# Fitting a nanobody to a gamma-glutamylcyclotransferase family protein

A surface that mixes tyrosine rings with charged side chains poses a chemical problem: a binder must cover the rings without stranding the polar groups beside them. The target here, a gamma-glutamylcyclotransferase family protein from Cellvibrio, presents such a site across its helices and loops.

Target sequence: MITDLLFVYGTLRRDCPNGAHPQYLAGAEFITSAQVRGKLYRVSYYPALVLDDGGWVQGEIYRLHNEQQLARLDAYEECTYPASPEQEYQRCVINAQTANGETFKVWVYAWQRPLENLPLIASGDFLNP

Starting nanobody: DVQLVESGGGLVQPGGSLRLSCAYSGSFTRFMLVDWYRQAPGKERELVAGIVLSRRLKADSTNYADSVKGRFTISRDSAKNTVYLQMNSLKPEDTAVYYCNALVKNDTGQENYWGQGTQVTVSS

Co-folded model of the target and the binder:
Amino acid sequence: MITDLLFVYGTLRRDCPNGAHPQYLAGAEFITSAQVRGKLYRVSYYPALVLDDGGWVQGEIYRLHNEQQLARLDAYEECTYPASPEQEYQRCVINAQTANGETFKVWVYAWQRPLENLPLIASGDFLNP
Amino acid sequence: DVQLVESGGGLVQPGGSLRLSCAYSGSFTRFMLVDWYRQAPGKERELVAGIVLSRRLKADSTNYADSVKGRFTISRDSAKNTVYLQMNSLKPEDTAVYYCNALVKNDTGQENYWGQGTQVTVSS
Repeated sequence: MITDLLFVYGTLRRDCPNGAHPQYLAGAEFITSAQVRGKLYRVSYYPALVLDDGGWVQGEIYRLHNEQQLARLDAYEECTYPASPEQEYQRCVINAQTANGETFKVWVYAWQRPLENLPLIASGDFLNP
Repeated sequence: DVQLVESGGGLVQPGGSLRLSCAYSGSFTRFMLVDWYRQAPGKERELVAGIVLSRRLKADSTNYADSVKGRFTISRDSAKNTVYLQMNSLKPEDTAVYYCNALVKNDTGQENYWGQGTQVTVSS
């Protein structure tokens, strides 16, 4: 793997109601809260991160056990690597940073479909919109 | 909603084989991920294998825990609404209650469903 760190910002976050964290990230090591450059949009019960220099999106960094945990996350996100154009998300590597400026190289599932009037989550925080 | 019933558990000698079945009722409109988990006494429930039944992706995507790779095979028969776990070359450490889980996504949310489990015992 290019990195064993994953940045999550939506239904995989630890405290997301009816989320997927218990099944897909149980046992993964929590590293830190962090943020990435981008904007957050509401798709439905789940959000879309659009990578962009004009905003910040809040999330959490976890260390994955192995490539099989990553493959299960791809299945959950309905994603291949590399992604096909029809998929909602692509998995890519970006930099995340903490409040004190520490940076991490992380996987993220970033939106790759047209936005089509999806509402902006102005706070950049899915759990505190 | 989705209901899950596991079957096929039992007692088998080391090196033997069993096939577990997870029969699901109900329907899904977008995506269902069916997993087998197992829980040995005094241990946490652990993932064994999973198979994706997606209307948006190919339905053949499978994954396995390292401890069972090459010995276990997950498959499905959509005509019978059943997911199978073929377990070969069984070892005493495979002894556990095996649970079927379905994660169902639809347009308004996602839900988890669990079966009640089936016991597998590998002992001489």

All structures and binding changes below are computed, not measured. Residues are numbered sequentially along each chain, without an antibody numbering scheme. Each trial mutates the baseline, the best design so far. Mutated residues belong to the binder, and the residues they contact belong to the target.

## Trial 1

Glutamine 110, in CDR3, is changed to arginine. The glutamine lies against the target's Tyr45 and Tyr76 and hydrogen-bonds to Tyr76 and the Asn18 backbone. Provided this mutation is present, the binder's predicted hold loosens sharply. No reliable complex emerges, but a longer, charged side chain may fit poorly between the rings.

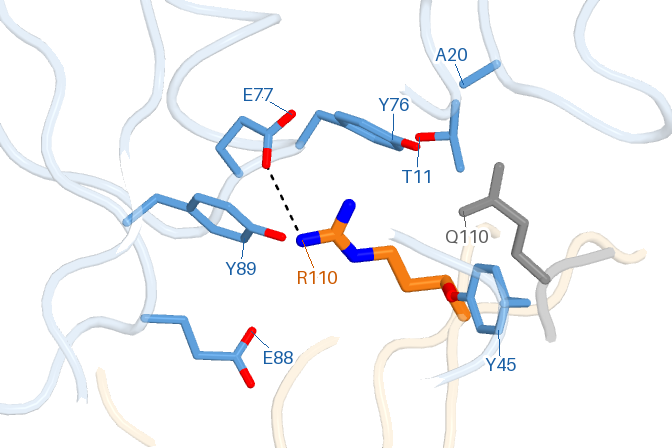
Glutamine 110 (gray) to arginine (orange), with target residues including Tyr45 and Tyr76 in blue. Here and below, any dashes link polar atoms that lie close in one sampled model; the text counts only contacts that most of the models share.

## Trial 2

Leucine 103 and glutamine 110 both become tyrosine. The CDR3 leucine rests on Tyr24 and Tyr76, the latter shared with the glutamine. There is reason to expect that the pair makes binding much weaker. The binder's placement is uncertain; either new ring could crowd the target's tyrosines.

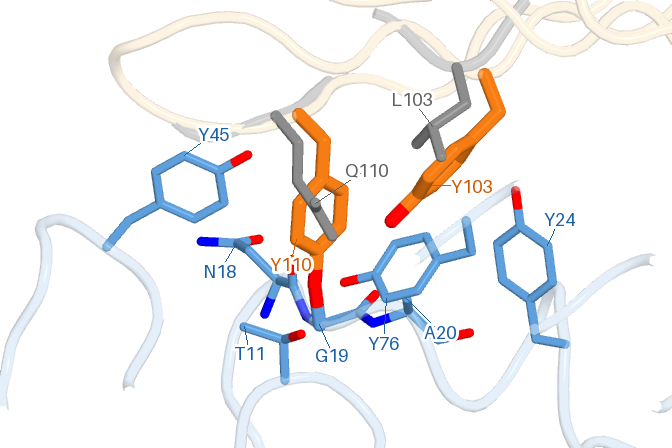
Leucine 103 and glutamine 110 to tyrosine, with target Tyr24, Tyr45 and Tyr76.

## Trial 3

Aspartate 35, which forms a salt bridge from CDR1 to Arg72, becomes tryptophan. When this mutation is introduced, the modelled complex is tighter. The indole hydrogen-bonds to Tyr24 and packs against Tyr24, Arg72 and Ala75, while the binder's Tyr37 gains a hydrogen bond to Arg72. Covering this helical patch apparently outweighs the lost salt bridge and some polar contacts lost elsewhere. This design becomes the baseline.

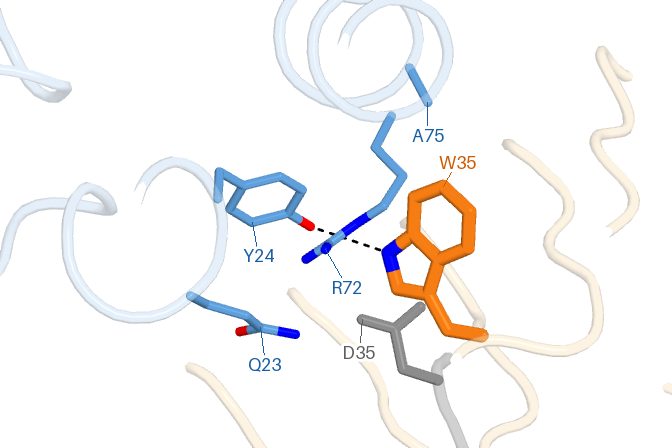
Aspartate 35 to tryptophan, with target Gln23, Tyr24, Arg72 and Ala75.

## Trial 4

Leucine 57 becomes glycine, and asparagine 101 becomes arginine. The CDR2 leucine contacts Glu78 and Glu86; the CDR3 asparagine hydrogen-bonds to Gln23. Built from the baseline, this variant is predicted to be a far weaker binder. With no dependable structure, lost packing at 57 and excess bulk at 101 both remain possible causes.

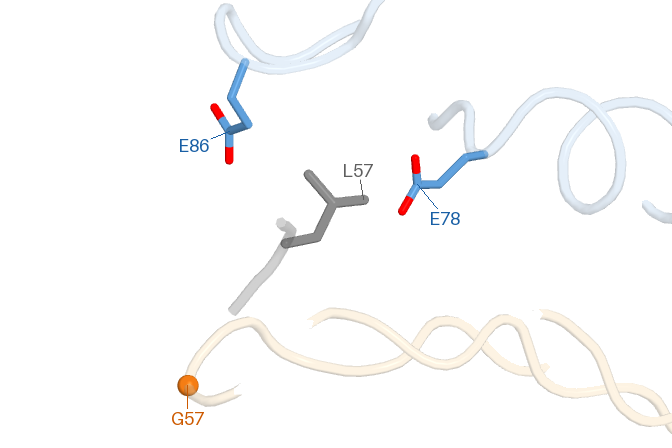
Leucine 57 to glycine, overlaid on the earlier pose, with target Glu78 and Glu86.

## Trial 5

Arginine 30 becomes phenylalanine, and leucine 103 becomes alanine. From CDR1, the arginine hydrogen-bonds to Tyr45 and Tyr46 and pairs with Glu88, while the leucine covers Tyr24 and Tyr76. The double substitution greatly reduces predicted affinity. No convincing pose results. Phenylalanine cannot replace the polar bonds and alanine offers little packing, so either may be responsible.

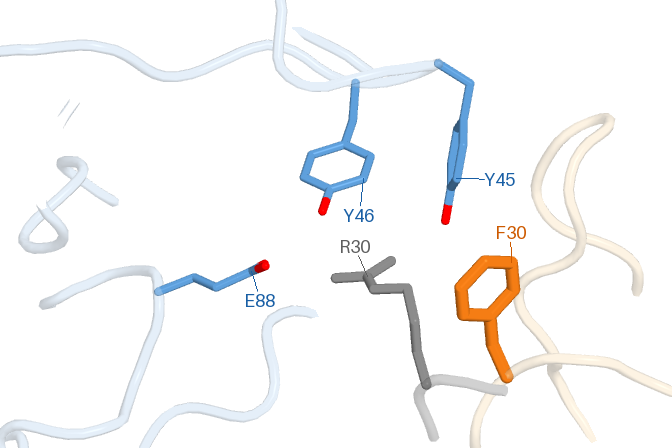
Arginine 30 to phenylalanine, overlaid on the earlier pose, with target Tyr45, Tyr46 and Glu88.

## Trial 6

Phenylalanine 31, resting on Tyr76 and Glu78 from CDR1, becomes leucine. Leucine 57, against Glu78 and Glu86, becomes tyrosine. The change seems to hurt predicted binding badly. The model cannot place the binder reliably, so contacts offer no explanation.

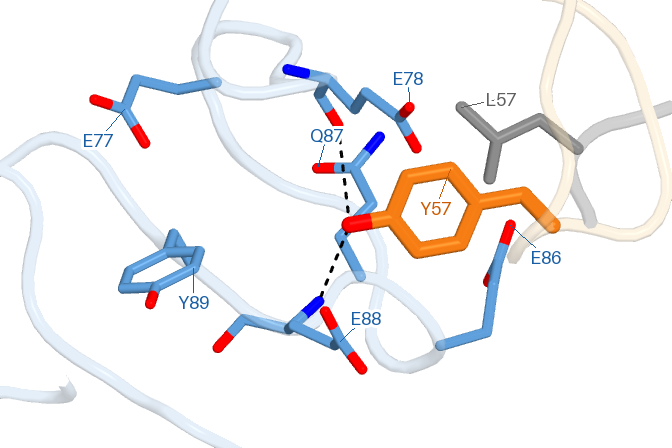
Leucine 57 to tyrosine, with target Glu78, Glu86, Gln87 and Glu88.

## Trial 7

Leucine 33, in CDR1, becomes threonine. The leucine nestles among Tyr24, Ala75 and Tyr76. With threonine present, the binder's hold is expected to loosen greatly. The new residue only grazes Tyr24, the binder shifts, and its Arg30 leaves the target's Tyr45 and Tyr46. A short, polar side chain probably underfills this hydrophobic spot.

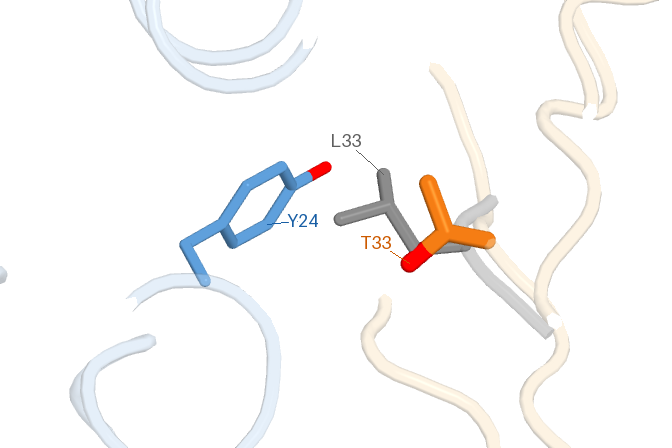
Leucine 33 to threonine beside target Tyr24, with the old binder overlaid on the new pose.

## Trial 8

Leucine 57 becomes arginine, and glutamine 110 becomes threonine. The leucine touches Glu78 and Glu86, and the glutamine now both packs against and hydrogen-bonds to Tyr45 and Tyr76. There is reason to expect much weaker binding. No trustworthy complex forms, despite a positive charge placed near glutamates. Threonine may lack glutamine's reach, but the two effects cannot be separated.

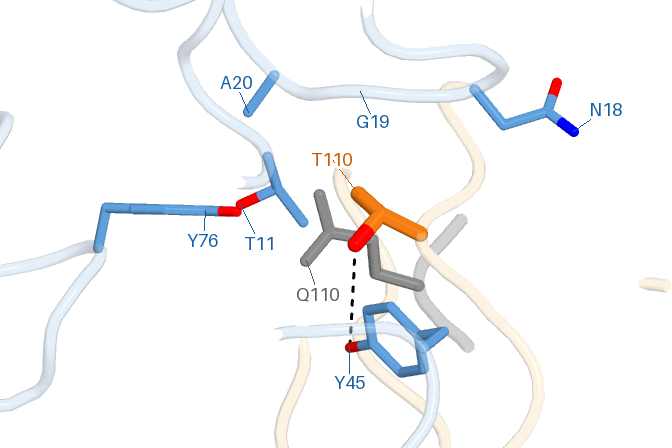
Glutamine 110 to threonine, with target Asn18, Tyr45 and Tyr76.

## Trial 9

Phenylalanine 31 becomes serine, and leucine 33 becomes isoleucine. The ring lies on Tyr76 and Glu78, and the leucine on Tyr24, Ala75 and Tyr76. When both mutations are introduced, the predicted complex is tighter. Ser31 hydrogen-bonds to Glu78, Ile33 keeps the Tyr76 contact, and the binder's Lys105 gains a salt bridge to Glu78. That carboxylate may prefer polar partners to a phenyl ring, although neither mutation is tested alone. Both enter the baseline.

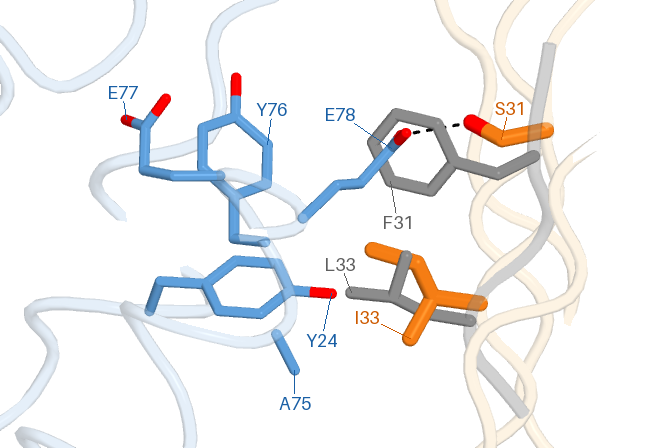
Phenylalanine 31 to serine and leucine 33 to isoleucine, with target Tyr24, Ala75, Tyr76 and Glu78.

## Trial 10

Arginine 30 becomes tyrosine, and asparagine 106 becomes glutamate. The arginine engages Tyr46 and pairs with Glu88; the CDR3 asparagine merely brushes Tyr45. This variant of the baseline is the weaker binder in the prediction. Tyr30 hydrogen-bonds to Tyr46 and Glu88 but cannot form a salt bridge, and Glu106 stays peripheral. The binder's Arg56 takes up the pairing with Glu88, yet both mutations make the binder more negative, which may suit this acidic region poorly.

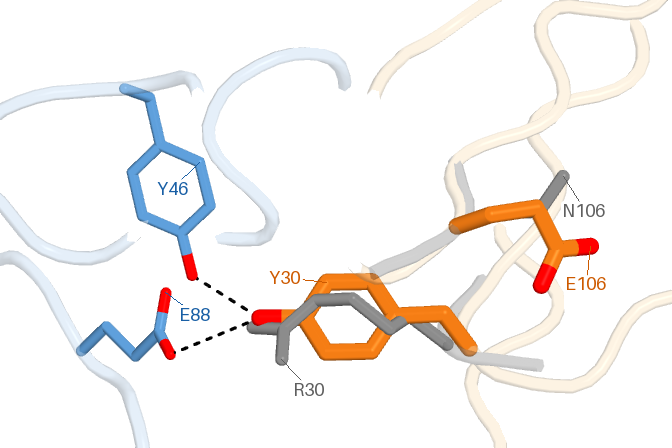
Arginine 30 to tyrosine and asparagine 106 to glutamate, with target Tyr46 and Glu88.

## Trial 11

Isoleucine 33 returns to leucine, and arginine 56, in CDR2, becomes tyrosine. The isoleucine touches Tyr76; the arginine lies against Glu88 and hydrogen-bonds to the Glu86 backbone. The double substitution enhances predicted affinity. Leu33 still touches Tyr76, while Tyr56 spreads along Glu86, Gln87 and Glu88, with a backbone hydrogen bond to Gln87 and another hydrogen bond to Glu88. The binder's Ser54 also engages Glu78. Broader coverage of the loop is a plausible cause, though the leucine may contribute. Both mutations are carried forward.

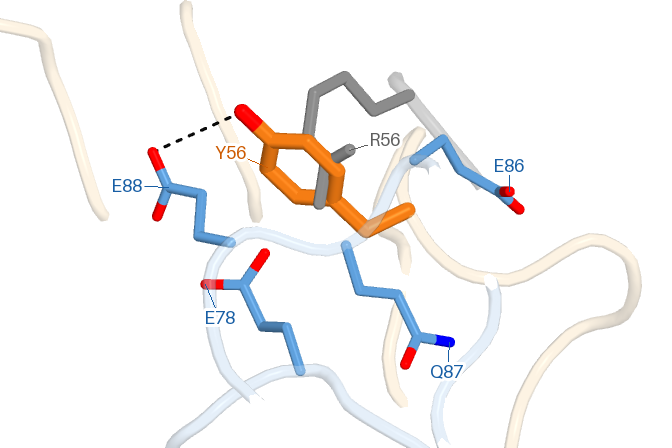
Arginine 56 to tyrosine, with target Glu78, Glu86, Gln87 and Glu88 and the old binder overlaid on the new pose.

## Trial 12

In CDR2, serine 54 becomes aspartate and lysine 58 becomes glycine. The serine hydrogen-bonds to Glu78, while the lysine scarcely reaches Glu86. The change seems to hurt modelled binding severely. No credible pose is found. Aspartate could repel Glu78, and glycine could loosen the binder's loop.

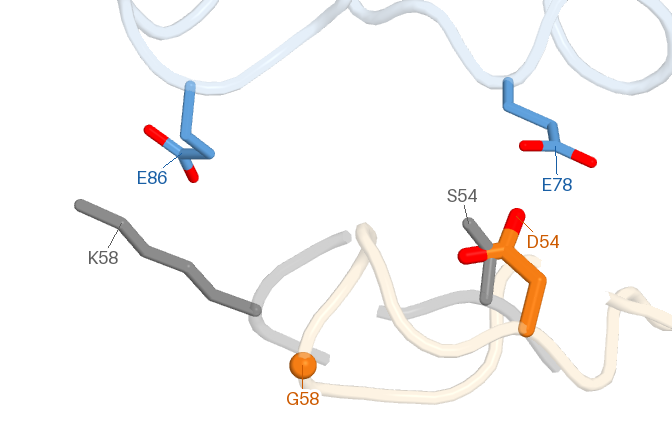
Serine 54 to aspartate and lysine 58 to glycine, with target Glu78 and Glu86.

## Trial 13

Tryptophan 35, which covers Tyr24, Arg72 and Ala75, becomes tyrosine. Provided this mutation is present, the predicted hold loosens. Tyr35 keeps the hydrogen bond and packing with Tyr24 but loses Arg72 and Ala75, suggesting that the indole's breadth matters.

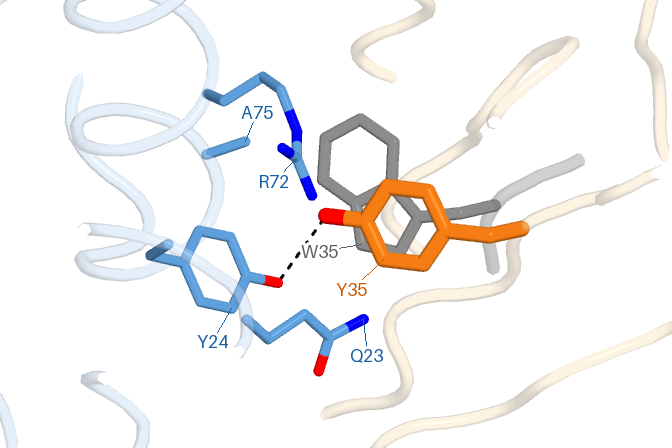
Tryptophan 35 to tyrosine, with target Tyr24, Arg72 and Ala75.

## Trial 14

In CDR3, threonine 108 becomes arginine and asparagine 112 becomes serine. The threonine only skims Tyr45, and the asparagine hydrogen-bonds to Gln23. There is reason to expect binding that is about as strong as before. Arg108 remains marginal and Ser112 preserves the hydrogen bond, which probably explains the tolerance. The baseline is unchanged.

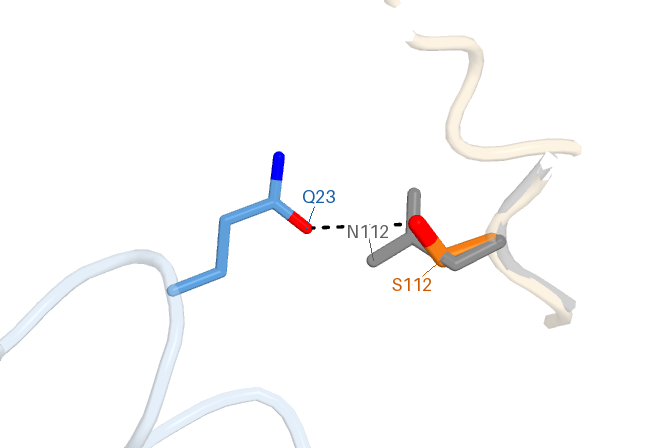
Asparagine 112 to serine, with target Gln23.

## Trial 15

Tryptophan 35 becomes methionine, and asparagine 101 becomes tryptophan. The original residues respectively cover Tyr24, Arg72 and Ala75 and hydrogen-bond to Gln23. When these mutations are introduced, the computed complex is far weaker. Met35 hardly reaches Ala75. Trp101 packs against Gln23 and Tyr24, but Gln23 loses its hydrogen bonds to the binder's position 101 and Tyr37. An indole here apparently cannot make up for those combined losses.

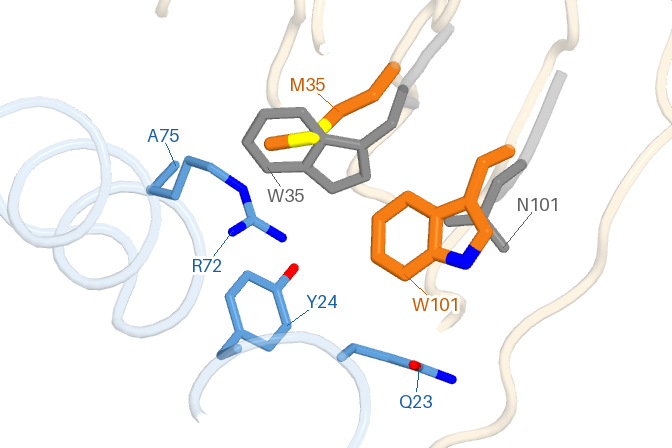
Tryptophan 35 to methionine and asparagine 101 to tryptophan, with target Gln23, Tyr24, Arg72 and Ala75.

## Trial 16

Serine 54 becomes threonine, and glutamine 110 becomes lysine. The serine bonds to Glu78, and the glutamine to Asn18, Tyr45 and Tyr76. Built from the baseline, this variant is predicted to bind far more weakly. Thr54 nearly loses touch with Glu78. Lys110 reaches the Asn18 backbone and lies against both tyrosines but hydrogen-bonds to neither, and the binder's Tyr56 loses part of its grip. Disrupted hydrogen bonding at either site may be the cause.

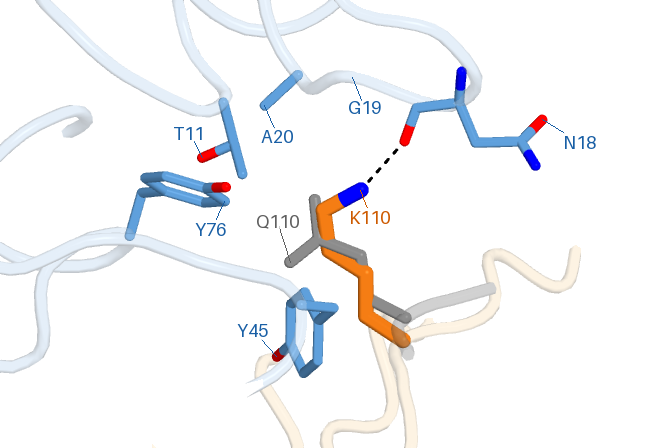
Glutamine 110 to lysine, with target Asn18, Tyr45 and Tyr76.

## What the target wants

The best design comes from trial 11 and is predicted to bind far better than the start, with a confidently modelled interface. Its net mutations are phenylalanine 31 to serine, aspartate 35 to tryptophan and arginine 56 to tyrosine.

Final nanobody: DVQLVESGGGLVQPGGSLRLSCAYSGSFTRSMLVWWYRQAPGKERELVAGIVLSRYLKADSTNYADSVKGRFTISRDSAKNTVYLQMNSLKPEDTAVYYCNALVKNDTGQENYWGQGTQVTVSS

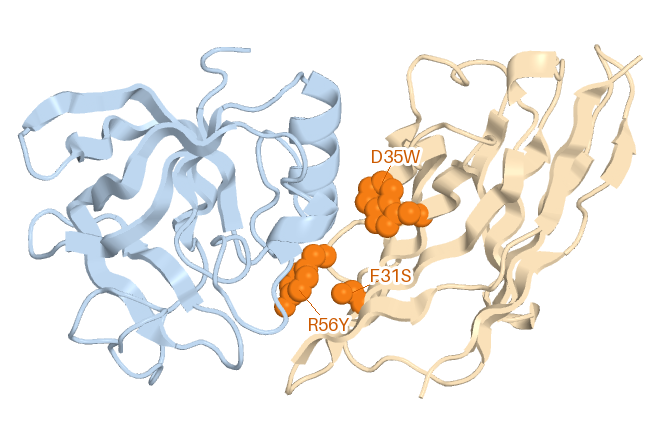
The final complex, with the target pale blue, the binder pale orange and side chains that differ from the start as orange spheres.

On the target's helices, the predictions favor a broad aromatic at binder position 35, ideally tryptophan, with leucine or isoleucine at 33 and leucine at 103 against Tyr76. The target's Gln23 is served by the binder's Tyr37 and by small polar residues at 101 and 112.

On the loops, they favor serines at 31 and 54 and lysine at 105 around the target's Glu78, with leucine at 57 alongside. Arginine at 30 and tyrosine at 56 suit the target's Glu88, and glutamine at 110 suits its Tyr45 and Tyr76.

The clearest things to avoid, from single mutations, are threonine at 33, a smaller ring at 35 and arginine at 110. Paired mutations also caution against replacing the binder's Arg30, Ser54, Leu57, Asn101 or Leu103, although their individual contributions remain unresolved.